The target is a PAS domain S-box-containing protein, possibly just one domain of it. Its binding site is formed mostly by loops and helices, and the binder is a helical minibinder of 70 residues.

Target sequence: MLENLSLSTIAAMLDTLPVDLTYMDEKDRIVWFSGHRIFNRPPEIIGRDVRECHKESSWPAIDTMIADFKSGASDLVEHFTDKSDGRKIRIRYMAVRDASGGYLGMVEMADDITSVRPSEPV

Starting binder sequence: SVEKLLKVLGEVLKEKVGLKLAKAAKKLGEELFESLLKNYSFEEAFNILLDYIEDMFGADIAKELAKRAQ

Computed backbone of the complex, before any changes:
């Protein structure tokens, strides 16, 4: 039951996860990010539109993703990228919804999959 | 120098990030770099700035900034 957890305990739980979390509200503004960072975020981005952290060539894909989340056409978009340090990163954007299905925003989750071996035949 | 770096930052952002974003991104980068200089050497602050640029806009843009700032 959530009411049995303090905000400080919830924050510590989120920071313990080996994932990089960023939350954008229903107006696409960056509101919060967790302490385990794969992508460094200066605190100055809090309150800014998520597109301000991406070059303009990426904006049409971001626009489509957010529109699909808001309409309910999709709940998840996944892609992969490499960092210059050699890490392979999986990035997932996921719609956040209330109990009635109302859109509350989205969370970006990044995790390091460099050592993950999803399958090798035989 | 700081003045040279901030000029180069503006030029690279305008060319690589996009016209609509370039002014806001330049202002953010300038504010961030000046804040970092309060606690870090020029070289340390510049490397941290490059990490933010790579993480927001991509490695190609960070490499171009590093090249022009030499």

The site takes in much of the target from Ile38 to Trp59, along with Lys83 and Ser84. All structures and outcomes here are computed predictions, and none has been tested in the laboratory. Each trial mutates the binder and is compared with the parent sequence, meaning the best design up to that point.

Trial 1 changes Phe57 to Tyr, and predicted affinity is higher. Both rings reach from the binder's third helix to lie against target Cys53 and His54. The added hydroxyl may suit these partly polar surroundings, although no new contact accounts for the gain. Tyr57 is carried forward.

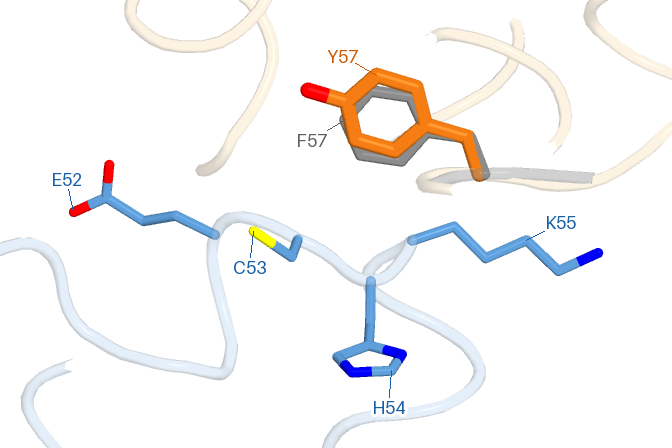
Phe57 to Tyr beside target Cys53 and His54, with the old side chain in gray, the new one in orange and target residues in blue. Only one of the repeated predictions is pictured each time, with dashes for its possible hydrogen bonds; the text counts only contacts that most of the models share.

In trial 2, Tyr57 to His makes a far poorer predicted binder. Tyrosine rests on target Cys53 and His54, whereas the histidine variant cannot be placed reliably. Since phenylalanine also serves here, the position probably prefers a larger, less polar ring.

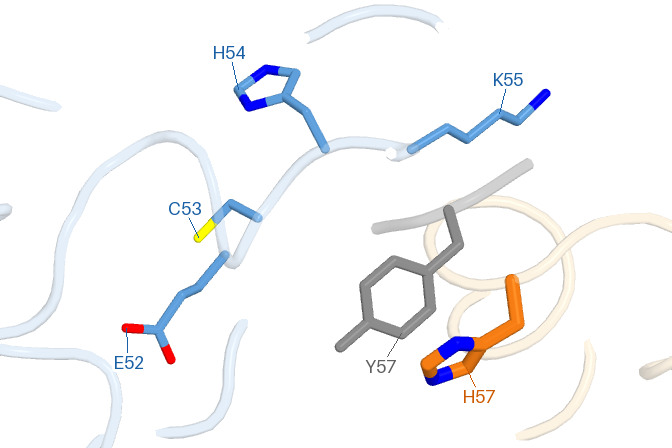
Tyr57 to His, with target Glu52, Cys53, His54 and Lys55.

Trial 3 takes Leu28 to Ile in the second helix, and the modelled interaction gets weaker. Either residue touches target Arg48, but binder Glu31 loses its salt bridge to that arginine. Branching near the backbone may shift the packing, at a cost that new contacts from binder Met56 to target Pro42 and binder Tyr57 to target Glu52 do not repay.

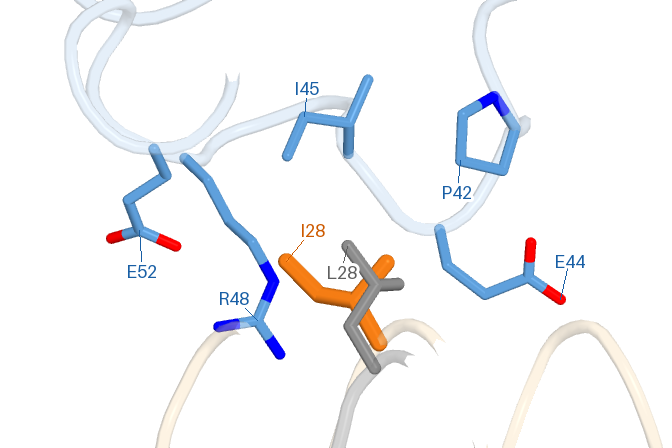
Leu28 to Ile, near target Pro42, Ile45 and Arg48.

With Glu54 to Thr, trial 4 is predicted to bind far worse. The glutamate, on the third helix, hydrogen bonds to both the side chain and the backbone of target Ser84. The variant has no dependable bound arrangement, perhaps because threonine is too short to reach that loop.

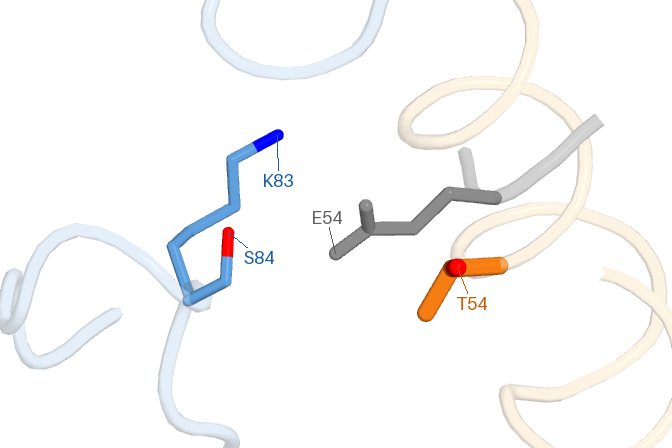
Glu54 to Thr, with target Lys83 and Ser84.

Trial 5, Glu54 to Gln, underperforms in silico by a wide margin. Glutamine is about as long as glutamate and could in principle hydrogen bond to target Ser84, yet no trustworthy complex emerges. Length alone is evidently not enough, and the particular hydrogen-bonding group may matter.

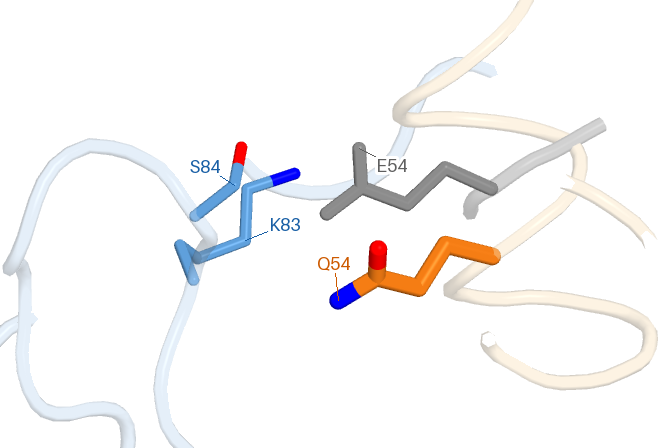
Glu54 to Gln, beside target Lys83 and Ser84.

Changing Leu21 to Tyr in trial 6 lowers predicted affinity. At the start of the second helix, leucine nestles among target Glu52, Glu56 and Trp59, while tyrosine leaves Glu56 and meets target Arg51. The backbone hydrogen bonds from binder positions 17, 19, 20 and 21 to target Glu56 disappear. Binder Lys16 picks up a bond to that glutamate and binder Asp60 pairs with target Lys55, but the bulky ring seems to displace a better arrangement.

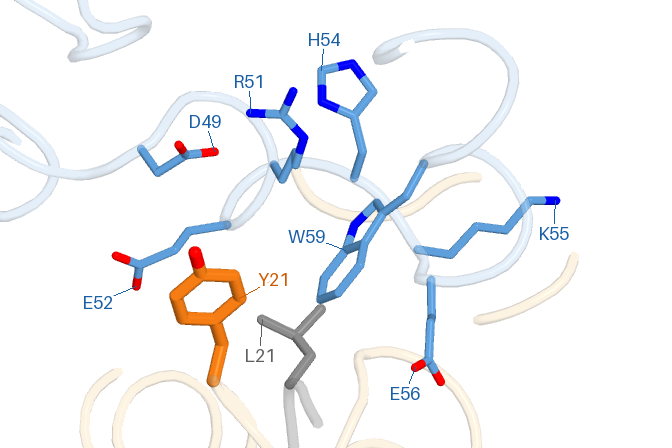
Leu21 to Tyr, among target Arg51, Glu52, Glu56 and Trp59.

Trial 7 combines Leu28 to Tyr with Glu54 to Tyr, and the modelled interaction gets much weaker. In the parent sequence these positions meet target Arg48 and Ser84, respectively. The variant's placement is too uncertain to interpret, and the trial cannot separate the two mutations.

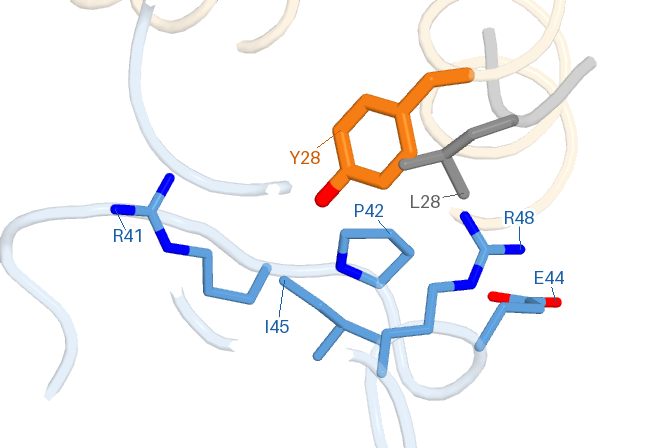
Leu28 to Tyr, with target Pro42, Glu44, Ile45 and Arg48.

Trial 8 pairs Glu54 to Lys with Asp60 to Asn, giving far lower predicted affinity. Binder Glu54 bonds to target Ser84, and binder Asp60, in the fourth helix, only grazes target Lys55. No reliable complex is found after the change. Making the binder more positive near target Lys55 and Lys83 could be unfavorable, but neither mutation can be blamed alone.

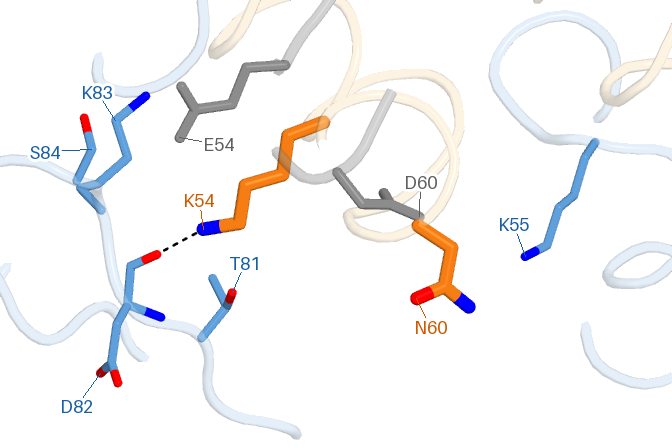
Glu54 to Lys and Asp60 to Asn, with target Lys55, Lys83 and Ser84.

In trial 9, Val17 to Trp and Lys20 to Val together produce a much poorer predicted binder. The original residues, in the first helix and the following loop, both make backbone hydrogen bonds to target Glu56, and the lysine also lies along target Trp59. The variant has no convincing bound position. Added bulk at one site, a shorter branched side chain at the other, or both might disturb this turn.

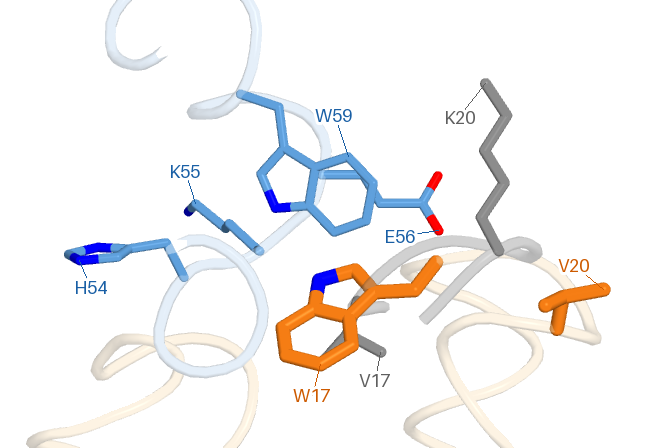
Val17 to Trp and Lys20 to Val, laid onto the parent's pose near target Glu56 and Trp59.

Trial 10 brings Leu19 to Pro and Asp51 to Gln, and outperforms the parent sequence in silico. Proline gives up the loop residue's backbone hydrogen bond to target Glu56, while position 51, in the third helix, only brushes target Asn40 before and after. Binder Tyr57 gains a hydrogen bond to the backbone of target Glu52. Proline may stiffen the loop, but the credit cannot be divided, and both mutations are carried forward.

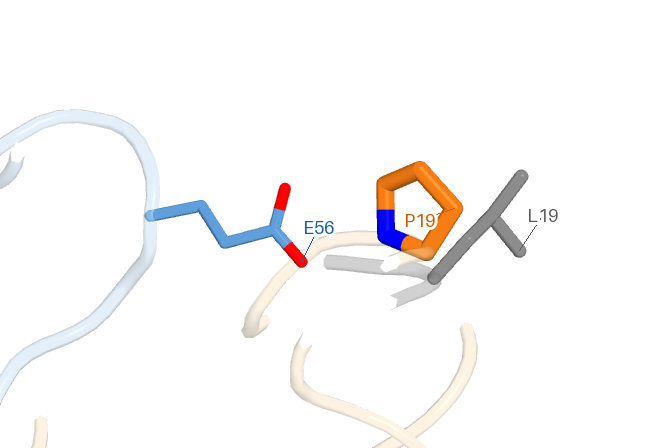
Leu19 to Pro, next to target Glu56.

Leu32 to Ala, in trial 11, makes the modelled interaction much stronger. Leucine on the second helix touches target Pro42 and Glu44, and alanine keeps only the proline contact. However, binder Leu28 now reaches target Pro42 and Ile45, and binder Leu21 reaches target Lys55. The smaller side chain probably lets the helix settle closer, so that its neighbors pack better. Ala32 joins the parent sequence.

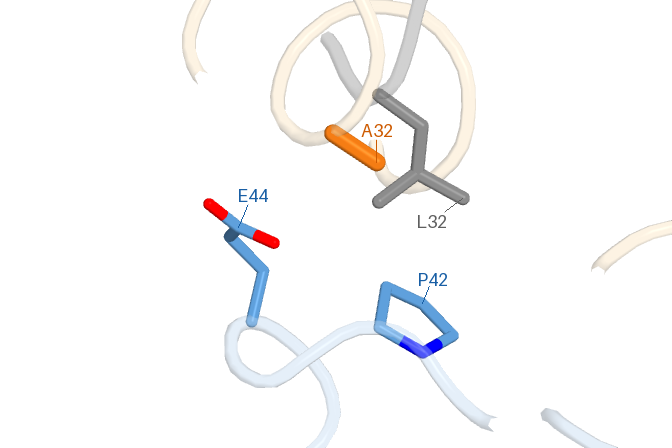
Leu32 to Ala, opposite target Pro42 and Glu44.

Trial 12 changes Ala32 to Arg and Met56 to Leu, and is predicted to bind worse. Arginine adds contact with target Pro43 and a salt bridge to target Glu44, while leucine keeps methionine's contacts with target Pro42 and Cys53. Meanwhile, binder Leu21, Leu28 and Ser35 lose contacts with target Lys55, Arg48 and Glu44, respectively. This fits renewed crowding at binder position 32, though either mutation could be responsible.

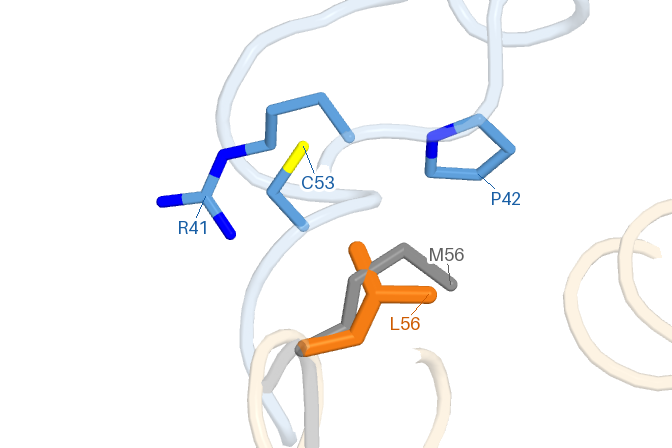
Met56 to Leu, with target Arg41, Pro42 and Cys53.

For trial 13, Leu21 to Met, predicted affinity is lower. Methionine preserves the backbone hydrogen bond to target Glu56 but trades contact with target Lys55 for target Arg51. Tyrosine also extends toward that arginine, which suggests that compact leucine fits this spot better than longer side chains.

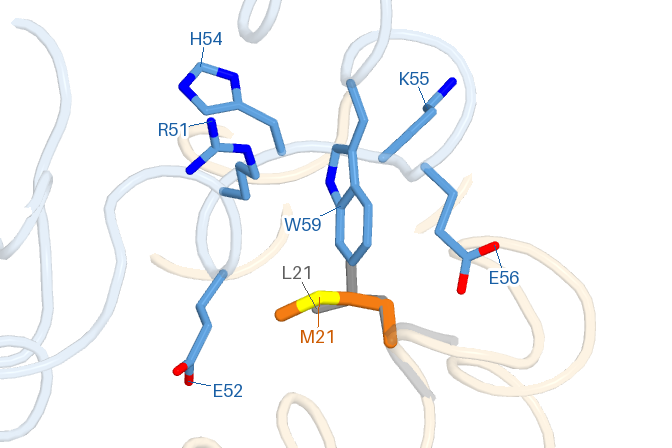
Leu21 to Met, among target Arg51, Lys55, Glu56 and Trp59.

Trial 14 makes Glu54 to Tyr alone, and predicted affinity is essentially unchanged. Tyrosine also hydrogen bonds to target Ser84, and binder Ala24 and Tyr57 gain packing against target Glu52. A negative charge is therefore not essential in this background. That casts suspicion on Leu28 to Tyr in trial 7, although the parent sequence has changed since then. Glu54 stays.

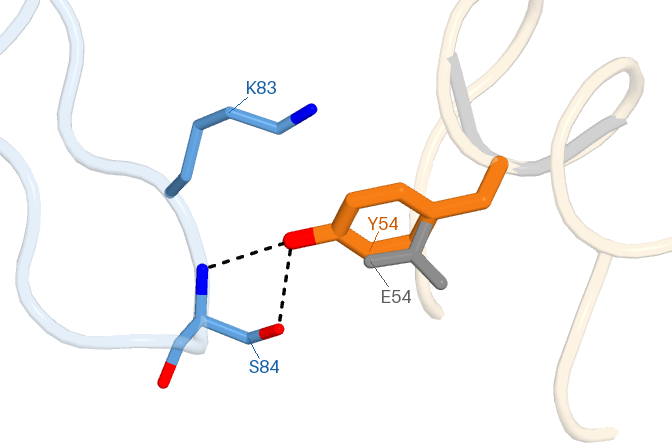
Glu54 to Tyr, facing target Lys83 and Ser84.

In trial 15, Ser35 to Asn performs about as well as the parent sequence in silico. Both small polar residues hydrogen bond from the second helix to target Glu44. Asparagine's extra packing against it brings no evident benefit, and Ser35 is retained.

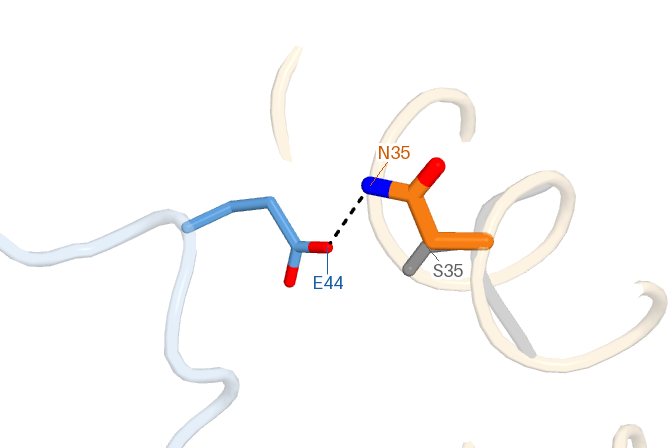
Ser35 to Asn, beside target Glu44.

Trial 16 takes Val17 to Lys, and the modelled interaction gets far weaker. Lysine hydrogen bonds to the backbone of target His54, but the backbone bonds from binder positions 17, 20 and 21 to target Glu56 are lost. Valine may help hold the turn in shape, so a side chain can matter even where the contact is made by the backbone.

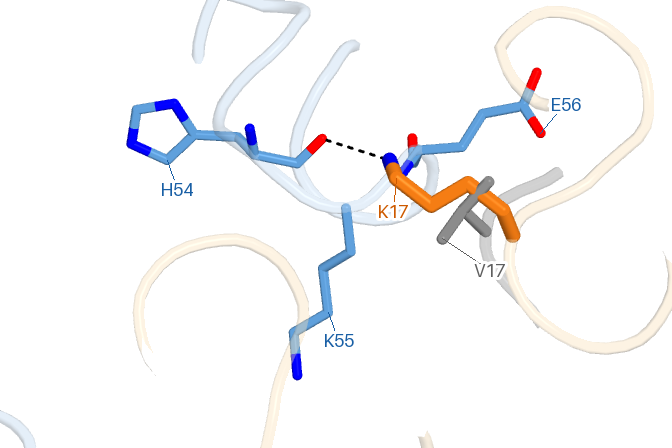
Val17 to Lys, with target His54, Lys55 and Glu56.

Tyr52 to Phe, in trial 17, leaves predicted binding about the same. Either ring extends from the third helix over target Asn40, Arg41 and Pro42, so the hydroxyl appears dispensable. The parent sequence keeps Tyr52.

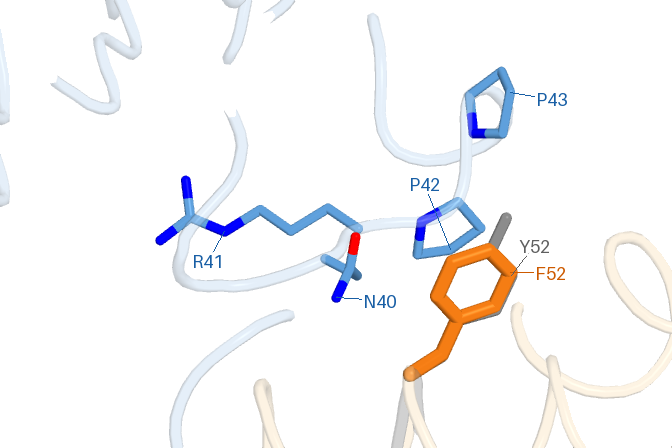
Tyr52 to Phe, against target Asn40, Arg41 and Pro42.

Trial 18, Met56 to Val, gives a far poorer predicted binder. From the third helix, methionine spans target Pro42 and Cys53, whereas valine reaches only the cysteine. Binder Tyr57 also loses its packing against target Cys53 and His54, and binder Leu21 loses target Lys55. A short, branched residue probably underfills the space and unsettles its neighbors.

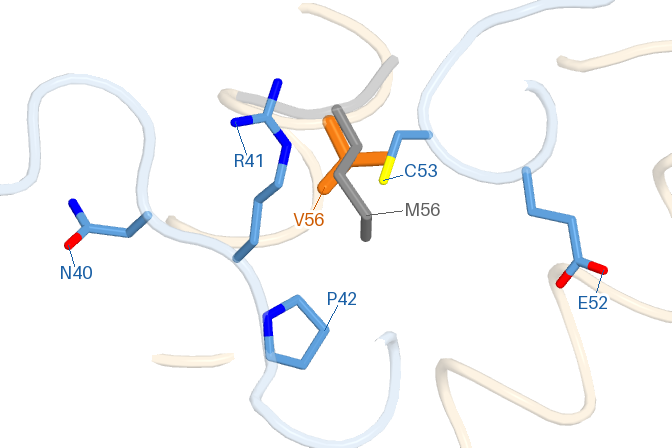
Met56 to Val, near target Pro42 and Cys53.

The best design overall comes from trial 11 and carries Leu19 to Pro, Leu32 to Ala, Asp51 to Gln and Phe57 to Tyr. It is predicted to bind far better than the starting sequence, and its interface is modelled with confidence.

Final binder sequence: SVEKLLKVLGEVLKEKVGPKLAKAAKKLGEEAFESLLKNYSFEEAFNILLQYIEDMYGADIAKELAKRAQ

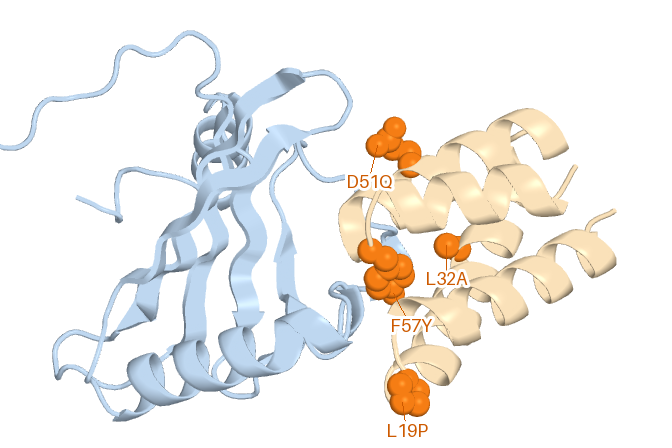
The whole final complex, with the target in pale blue, the binder in pale orange and side chains that differ from the start as orange spheres.

Against this target, the predictions favor a binder turn that presents the backbone of Val17, Lys20 and Leu21 to target Glu56, with the leucine also against target Trp59. Binder Pro19 and Gln51 are supported only as a pair. On the second helix, the predictions favor Leu28 and a small residue at position 32 facing target Pro42. Beside them, binder Glu31 pairs with target Arg48, and serine or asparagine at binder position 35 bonds to target Glu44.

On the third helix, they favor an aromatic ring at position 52, a long, flexible methionine at 56 and tyrosine at 57, together covering target Pro42, Cys53 and His54. Binder position 54 does best with a hydrogen bond to target Ser84, from glutamate or, in the final background, tyrosine. Binder Asp55 engages target Phe39, Asn40 and Lys83, although no trial tests it.

The predictions disfavor lysine at binder position 17, longer side chains at 21, isoleucine at 28, bulk at 32, threonine or glutamine at 54, valine at 56 and histidine at 57. They also warn against gaining a local contact at the expense of the surrounding packing or the backbone bonds to target Glu56.